# Reading a Helical Binder Against Immunity Protein 35

The target is Immunity protein 35 from Bacteroidota, possibly one domain of the full protein.

Target sequence: MRKLSTQNLDLLPNPNELRRICKSIAALEVIICPEWEYRYYSYQKDWSDTEEVCEMRNGQGDQMLILFSNNGICINGFAHESQMNGWKSIPIEEKKTFVDKLFGSKKTQQTKLIQEINKEVIDQLPEVFNEFIFGEPVKSIGTTFCIWKTIDDFNWTTGHIDFPNDDYKDGSSDLLQLLDGKAFTYKEWAEEYYEEEFNERELKIGLVEKIYNGAVITKDLVLEINPNLEDFEKLKSDLNEIGYENEI

The starting design is a 63-residue minibinder.

Starting design: DTLERFEEFFEELYDKYDDVIEKLKNPDISDEEYEALMKRLFDIQFQIIELTNLFKMYLYKNR

Backbone model:
């Protein structure tokens, strides 16, 4: 079975479906994981006056941002172990104190990271996405794959990269895995990732399907997903930030 | 409370970074141990970058 990746972009949902999937995942995440700093996916409908952003981060050094704008959609992914990683380690010279010089102190060679964008990854990036890709926070994150679709494009596009073998090299197959629009994909992943929150309890697939299909989130639905949730005022605020309809 | 958690996360990562640096000072480590420690250091550096970016997004959300 083919996996969603920069080499299989026909598997990536269209812009409207992708936006709905991202909001659905983010809504499930705020219910399952009330503490934002631990969430895998988040969504901000008010990134700017005209822009919305979905963020993924895994706590392992990888991040993905998806921009939804009037000019189209742009996905920036960063997988730190990818061969496309543009961060370089360079040696740094530690300044020695006068005392260190007199007593012959030895220091281990230390390095720092500097970032250079791999131009192949963003080759032919439309200018409308320059502010997103070359501005913050993406500039500080880095880019190992980039996917876009303007309002004029029929298909998703990526940079012109020569991939002679496995698509794992840009990290897209790992970072895009939840965006296939299938409730089962999220259920299976969430039960593993949020293992402590579920504590052997099942995330019933029918609940994920309801949210994926746009069901209005009610307190009853919330408690079916997370019976331990107590702060419904915070949950309402979080769901409204996403822009997911609720009656909390 | 969220600021306190970020402080704890950063402190933990920098402690792990310092621990790897201390182990690299041992002149008797094998080539295999050296490679593993360098990989660990690499992973920690990107975990710090990720956490820094997450903290910046938190500050933006709460501006």
């Amino acid at each position: 079975m083919r996996k969603l990746s920069t080499q299989n972009l026909d598997l990536l949902p269209n812009p409207n479906e992708l936006r709905r999937i991202c909001k659905s995942i983010a809504a499930l995440e705020v219910i399952i994981c009330p503490e934002w700093e631990y969430r895998y996916y988040s969504y901000q409908k008010d990134w700017s006056d005209t822009e919305e952003v979905c963020e993924m981060r895994n706590g392992q050094g990888d991040q993905m941002l998806i921009l939804f704008s009037n000019n189209g959609i742009c996905i920036n992914g960063f997988a730190h172990e990818s061969q496309m990683n543009g961060w370089k380690s360079i040696p740094i010279e530690e300044k020695k104190t006068f005392v260190d010089k007199l007593f012959g102190s030895k220091k281990t060679q230390q390095t720092k990271l500097i970032q250079e964008i791999n131009k192949e990854v963003i080759d032919q990036l439309p200018e409308v996405f320059n502010e997103f890709i070359f501005g913050e926070p993406v500039k500080s994150i880095g880019t190992t794959f980039c996917i876009w679709k303007t309002i004029d494009d029929f298909n998703w596009t990526t940079g012109h990269i020569d991939f002679p073998n496995d698509d794992y090299k840009d990290g897209s197959s790992d970072l895009l895995q939840l965006l296939d629009g299938k409730a089962f994909t999220y259920k299976e992943w969430a039960e593993e990732y949020y293992e402590e929150e579920f504590n052997e309890r099942e995330l019933k697939i029918g609940l994920v399907e309801k949210i994926y299909n746009g069901a209005v989130i009610t307190k009853d639905l919330v408690l079916e997903i997370n019976p331990n949730l107590e702060d419904f005022e915070k949950l309402k605020s979080d769901l409204n930030e996403i822009g997911y309809e609720n009656e909390i | 409370d969220t600021l306190e958690r970020f402080e704890e996360f950063f402190e933990e990562l920098y402690d792990k970074y310092d621990d790897v640096i201390e182990k690299l000072k041992n002149p008797d480590i094998s080539d295999e141990e050296y490679e593993a420690l360098m990989k660990r250091l690499f992973d920690i550096q990107f975990q710090i970058i990720e956490l820094t970016n997450l903290f910046k997004m938190y500050l933006y959300k709460n501006r």

Its two helices lie against the target, and helix 2 makes most of the contacts. Near the start of helix 1, binder Arg5, Phe6 and Phe9 sit by target Trp36, Glu37 and Tyr38. Along helix 2, binder Phe42 and Phe46 meet a patch around target His80, Trp87 and Leu113. Next, binder Glu50 reaches target Arg57 and the glycine-rich loop from Gly59 to Asp62. Binder Leu54, Met57, Tyr58 and Lys61 finish the helix around target Trp36, Trp47 and Glu241.

Structures and outcomes alike come from computation on the modelled interface; nothing here was measured in the lab. Each candidate below is compared with the baseline, the best design so far.

## The end of helix 2

How does Y60H affect the predicted favourability of binding? In the baseline, binder Tyr60 only brushes target Trp47.

It goes up, according to the model. His60 packs against Trp47 and hydrogen-bonds to its backbone, while binder Arg63 gains a hydrogen bond to the backbone of target Asp46. A polar ring that can do both jobs probably suits this spot. His60 joins the baseline.

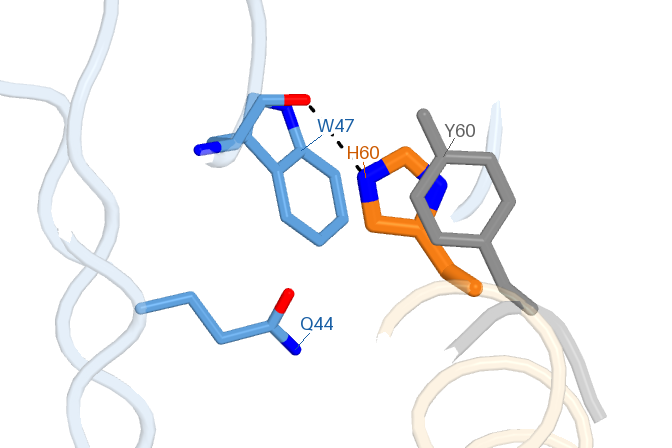
Close-up of Y60H near target Gln44 and Trp47, with the old side chain gray, the new one orange and the target's residues blue. These views use one predicted model apiece and draw its polar contacts as dashes; the discussion ignores those that don't recur across predictions.

## Helix 1 and the glycine loop

Is this binder improved by K25R? Binder Lys25, on helix 1, has only a glancing contact with target Thr108.

It appears not; the prediction hardly changes. Arg25 grazes Thr108 and target Gln110, still without a firm contact. The charge is the same too, so a flat result is unsurprising. Lys25 stays.

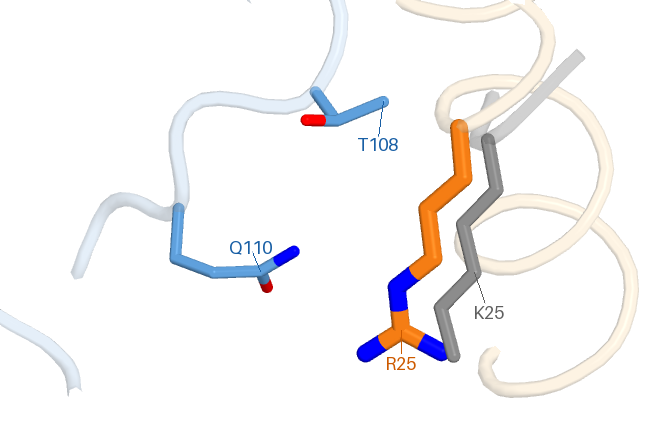
Close-up of K25R with target Thr108 and Gln110.

Suppose we are deciding whether to order a candidate with F9L, E50D and M57F together. Is it predicted to bind better or worse than the baseline? Binder Phe9 packs on target Glu37 and Tyr38, Glu50 pairs with Arg57 and holds the glycine loop, and Met57 packs on Trp36, Trp47 and Glu55.

Worse; predicted binding drops. Leu9 loses Tyr38. Asp50 keeps the contacts Glu50 had, and Phe57 trades Trp36 for target Val53, Leu65 and Pro137. The contacts don't say which mutation is to blame, and all three are dropped.

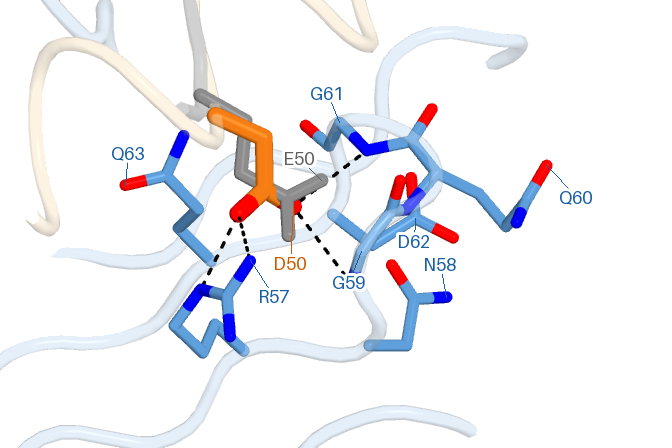
Close-up of E50D with target Arg57, Asn58, Gly59, Gln60, Gly61, Asp62 and Gln63.

Is the Y17L candidate predicted to be a stronger binder? Binder Tyr17, on helix 1, has no steady contact with the target here.

No, it is expected to bind about as well. Leu17 has no steady contact either, which probably explains the small effect. Binder Ile49 does gain packing on target Trp87, with no visible benefit. The baseline keeps Tyr17.

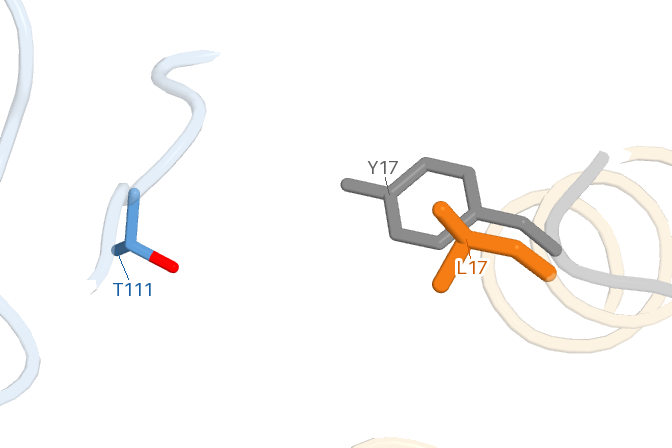
Close-up of Y17L with target Thr111.

## The aromatic patch and the loop beside it

What happens to the predicted favourability of binding with L24G, F46I and K61E together? Binder Leu24 packs on target Thr108, Phe46 on Phe78, His80, Trp87 and Leu113, and Lys61 on Trp36, with a salt bridge to Glu241.

It goes down, by a large margin. Gly24 touches nothing steadily, while Ile46 keeps Phe46's partners and adds Gly61. Glu61 hydrogen-bonds to Trp36 but sits near target Asp238 and Glu241, where like charges may repel. That could contribute, though the trio can't be separated. None is kept.

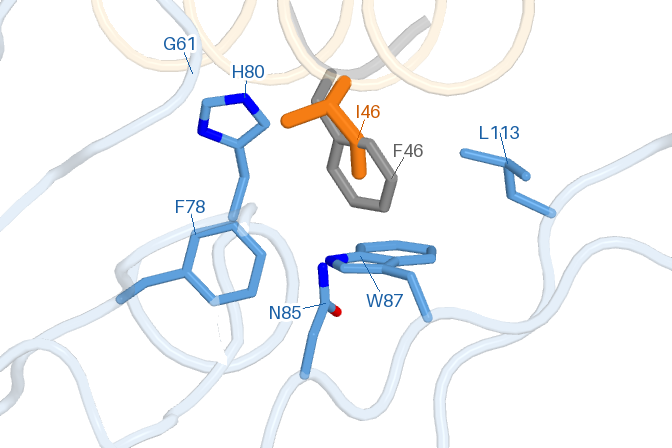
Close-up of F46I with target Gly61, Phe78, His80, Asn85, Trp87 and Leu113.

Do R5N, K25S and E50H together improve this binder? Binder Arg5 packs on target Glu37 and Tyr38, Lys25 barely reaches Thr108, and Glu50 holds Arg57 and the loop.

It appears not; the model sees no real change. Asn5 packs on and hydrogen-bonds to Glu37, and Ser25 touches nothing steadily. His50 loses the Arg57 salt bridge but keeps a hydrogen bond to the backbone of Gly61. New contacts between binder Thr2 and Glu37 may offset some losses. The baseline stands.

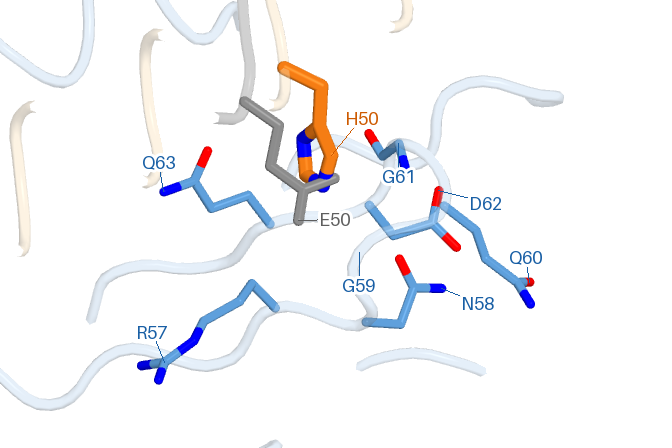
Close-up of E50H with target Arg57, Asn58, Gly59, Gln60, Gly61, Asp62 and Gln63.

Would the E50K candidate be worth ordering: is it predicted to bind better or worse than the baseline? Binder Glu50 again starts with its salt bridge to target Arg57 and its hydrogen bonds to the loop backbone.

Much worse; predicted binding falls sharply. Lys50 hydrogen-bonds to target Gln63 and the backbone of Gly61, but the Arg57 salt bridge is gone. Putting a positive charge where a negative one faced arginine is the likely problem. Glu50 remains.

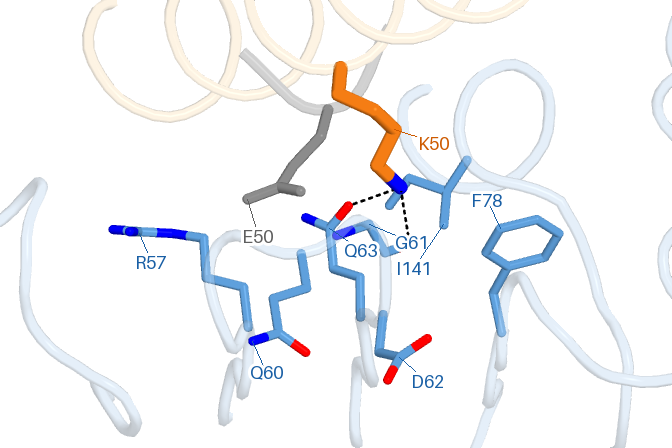
Close-up of E50K with target Arg57, Gln60, Gly61, Asp62, Gln63, Phe78 and Ile141.

## The Trp36 side and the helix edges

Is the candidate with F6V, Q47Y and L54Y predicted to be a stronger binder? Binder Phe6 packs on target Trp36 and Glu37, Gln47 on Gln60, and Leu54 on Trp36 and Arg57.

No, the model has it binding about as well. Val6 keeps only Trp36, and Tyr47 still packs on Gln60. Tyr54 adds hydrogen bonds to Trp36 and packing on Glu37 and Glu55, but binder Met57 and Lys61 lose their packing on Trp36. Gains and losses may roughly cancel. All three are set aside.

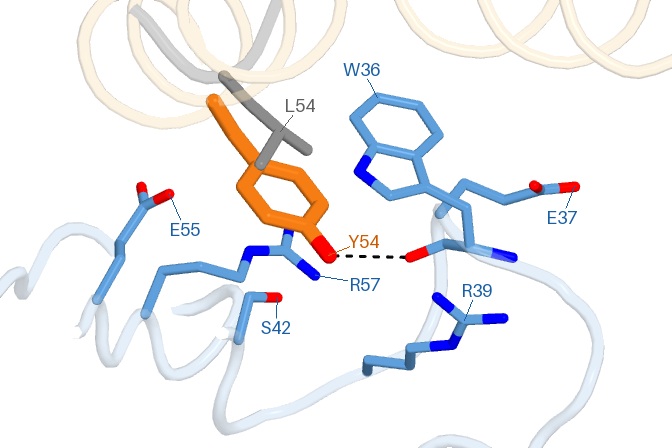
Close-up of L54Y with target Trp36, Glu37, Arg39, Ser42, Glu55 and Arg57.

How is predicted favourability affected by D43L, Y58R and K61P together? Binder Asp43 hydrogen-bonds to target His80 but sits near acidic Glu81. Tyr58 packs on Trp36, and Lys61 packs there too while pairing with Glu241.

It goes down steeply. Leu43 packs on Gln60 and His80, and Pro61 makes only faint contacts. Arg58 still packs on Trp36 but lies near target Arg39 and Lys234, so charge repulsion may be part of the cost. The three effects can't be separated, and the baseline is unchanged.

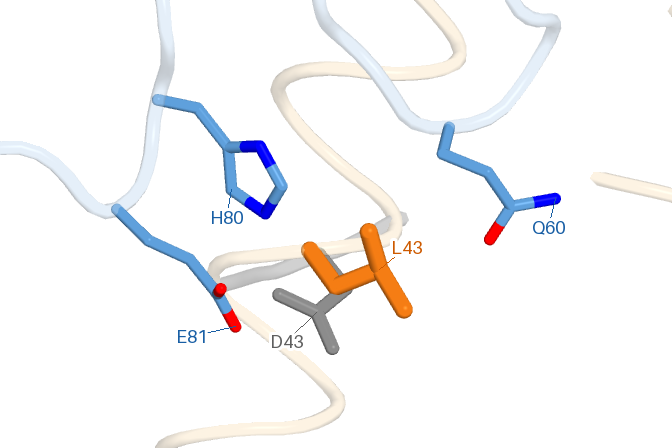
Close-up of D43L with target Gln60, His80 and Glu81.

Is this binder improved by K25E? Binder Lys25 still has no more than a light touch on target Thr108.

It appears not; the predicted result is level. Glu25 touches Thr108 just as lightly. Even reversed charge seems to matter little at a position with so little contact. Lys25 stays once more.

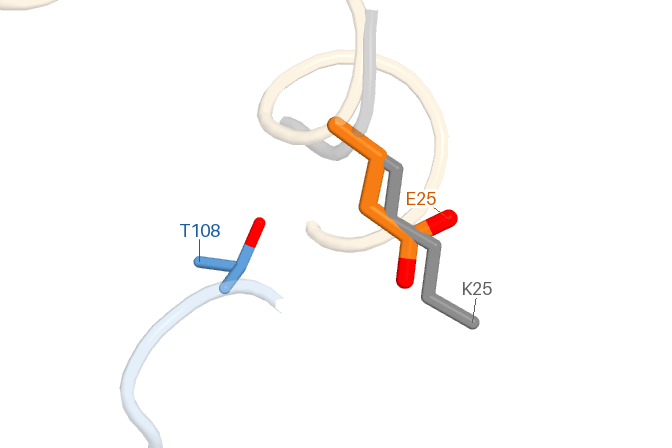
Close-up of K25E with target Thr108.

## The His80 and Leu113 patch

We might order a candidate carrying F9M, F42W and F55L. Is it predicted to bind better or worse than the baseline? Binder Phe9 packs on target Glu37 and Tyr38, Phe42 packs on His80, and Phe55 has no steady contact.

Better; binding is predicted to improve. Met9 keeps both of Phe9's partners, and Leu55 remains without steady contact. Trp42 packs on target Trp87 and Leu113 and hydrogen-bonds to the backbone of His80. The larger aromatic ring may help, but the credit belongs to the set. All three mutations enter the baseline.

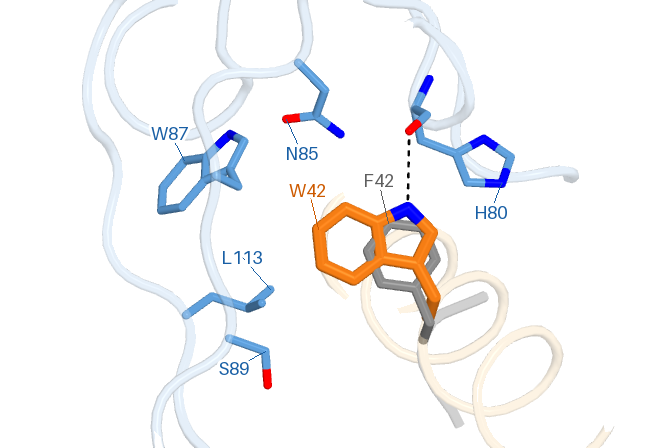
Close-up of F42W with target His80, Asn85, Trp87, Ser89 and Leu113.

Is the candidate with F46L, L54M and K61S predicted to be a stronger binder? Binder Phe46 packs on target Phe78, His80, Trp87 and Leu113. Leu54 packs on Trp36, Glu37 and Arg57, and Lys61 on Trp36 and Gln44, with its salt bridge to Glu241.

No, it is predicted to be a far weaker one. Leu46 loses Phe78, and Met54 loses Glu37. Ser61 keeps a hydrogen bond to Glu241 but has no charge to pair with it, a possible contributor. The separate costs are unknown, and none of the three is adopted.

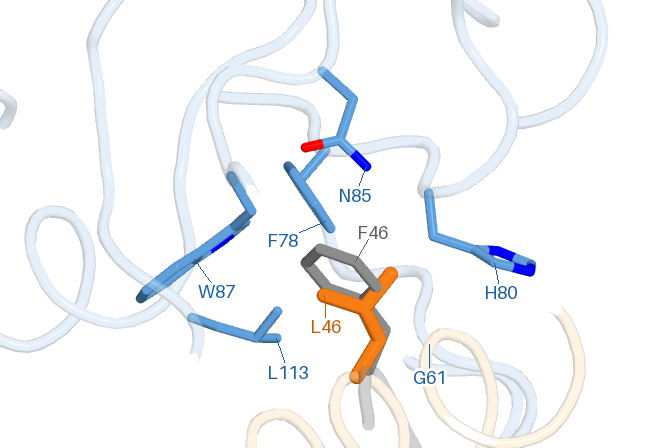
Close-up of F46L with target Gly61, Phe78, His80, Asn85, Trp87 and Leu113.

What do Q45E, E50D and M57K together do to the predicted favourability of binding? Binder Gln45 hydrogen-bonds to target Thr111 and packs on Leu113. Glu50 holds Arg57 and the loop, and Met57 packs on Trp47 and Glu55.

It goes down, and far. Glu45 adds a hydrogen bond to Ser89, and Lys57 gains a salt bridge with Glu55 but loses its packing. Asp50 keeps only the Arg57 salt bridge. Its shorter side chain may reach the loop less reliably, though it kept those contacts in the earlier trio. The baseline holds.

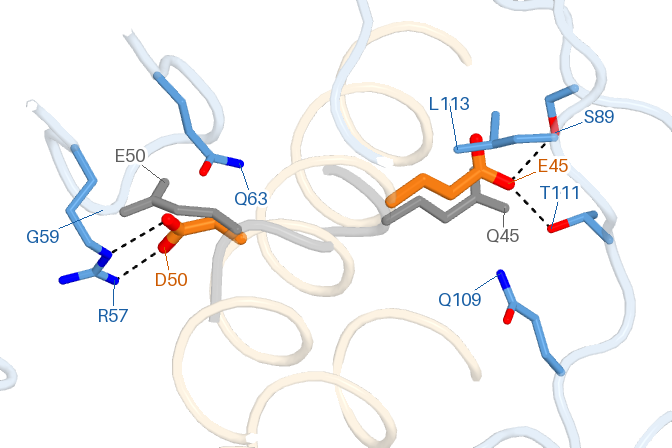
Close-up of E50D and Q45E with target Arg57, Gly59, Gln63, Ser89, Gln109, Thr111 and Leu113.

Is this binder improved by W42F? Binder Trp42 packs on target Trp87 and Leu113 and hydrogen-bonds to the backbone of His80.

It appears not; the prediction barely moves. Phe42 packs only on His80, yet costs little, perhaps because it is still a large aromatic. Trp42 alone therefore doesn't account for the earlier gain. It stays in the baseline.

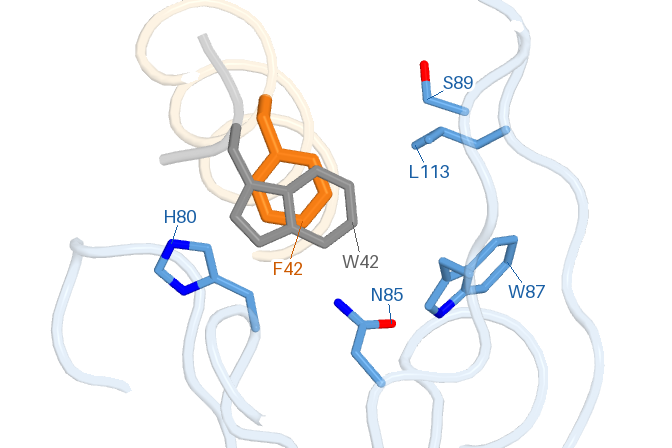
Close-up of W42F with target His80, Asn85, Trp87, Ser89 and Leu113.

## Back to Trp36 and Glu241

If the choice is whether to order L54I, is it predicted to bind better or worse than the baseline? Binder Leu54 packs on target Trp36, Glu37 and Arg57.

Neither; it is predicted to be about the same. Ile54 still packs on Trp36 and Arg57, and its own backbone hydrogen-bonds to Trp36. A greasy side chain of the same size plausibly does the same work, even though binder Glu50 loses its salt bridge here. Leu54 is retained.

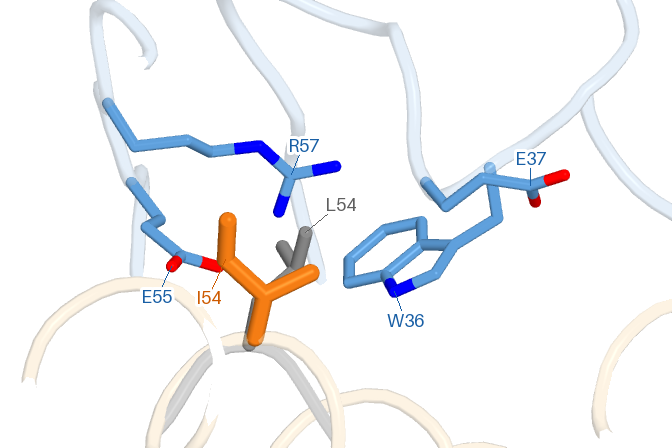
Close-up of L54I with target Trp36, Glu37, Glu55 and Arg57.

Is the candidate with F6I, F46A and K61R predicted to be a stronger binder? Binder Phe6 packs on target Trp36 and Glu37, Phe46 fills the aromatic patch, and Lys61 pairs with Glu241.

No, it should bind about as well, by the model's estimate. Ile6 loses its contacts, and Ala46 keeps only His80. Arg61 forms salt bridges with both Asp238 and Glu241, and that added charge pairing may offset losses elsewhere. The baseline is left as it was.

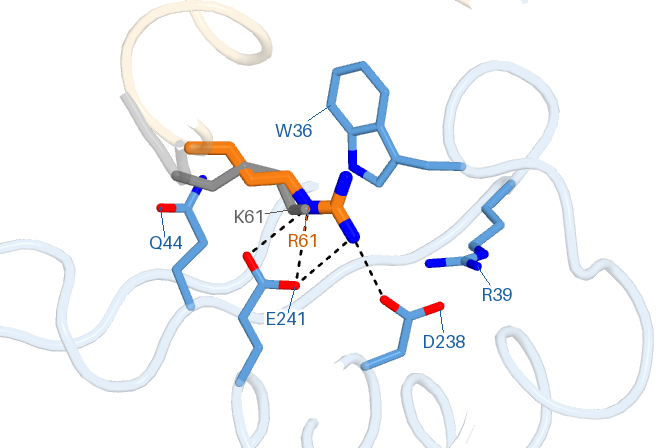
Close-up of K61R with target Trp36, Arg39, Gln44, Asp238 and Glu241.

## The whole interface

The overall best is the baseline carrying Y60H, F9M, F42W and F55L. It is predicted to bind better than the starting design.

Final design: DTLERFEEMFEELYDKYDDVIEKLKNPDISDEEYEALMKRLWDIQFQIIELTNLLKMYLHKNR

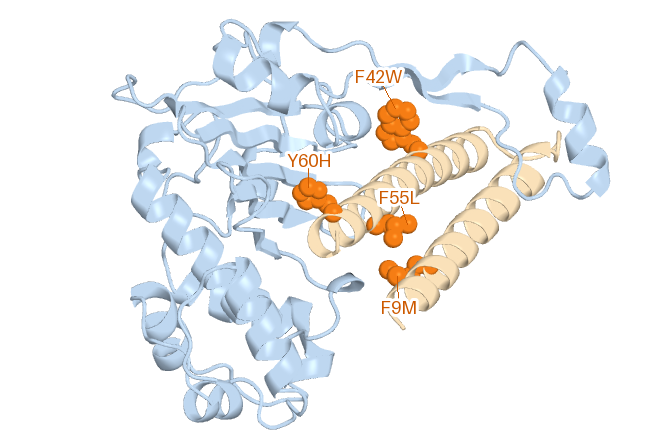
The whole final complex, with the target pale blue, the binder pale orange and the side chains that differ from the start as orange spheres.

## What this target wants from a binder

The predictions favor a second helix that carries most of the interface. Facing target Arg57 and the glycine loop, position 50 should avoid positive charge: lysine alone is predicted to be costly. Glutamate is the safest choice; histidine was tolerated in a group, while aspartate appeared only in groups that did worse.

Near target Asp238 and Glu241, position 61 favors a positive side chain. Arginine was tolerated in a group, while glutamate, proline and serine all came in groups that fell sharply, so their own costs remain uncertain. At position 60, histidine is predicted to beat tyrosine beside target Trp47, the clearest single gain.

Position 54 accepts leucine or isoleucine against target Trp36, and tyrosine was tolerated in a group. Position 42 suits a large aromatic, with little to choose between tryptophan and phenylalanine. Position 46 is less settled: phenylalanine makes broad contacts, but alanine was tolerated in a group. Methionine at 9 and leucine at 55 belong to a set with a predicted gain, without proof of their separate value.

Position 25 matters little, whatever its charge. The main things to avoid are positive charge facing Arg57 and, more tentatively, negative charge beside Asp238 and Glu241.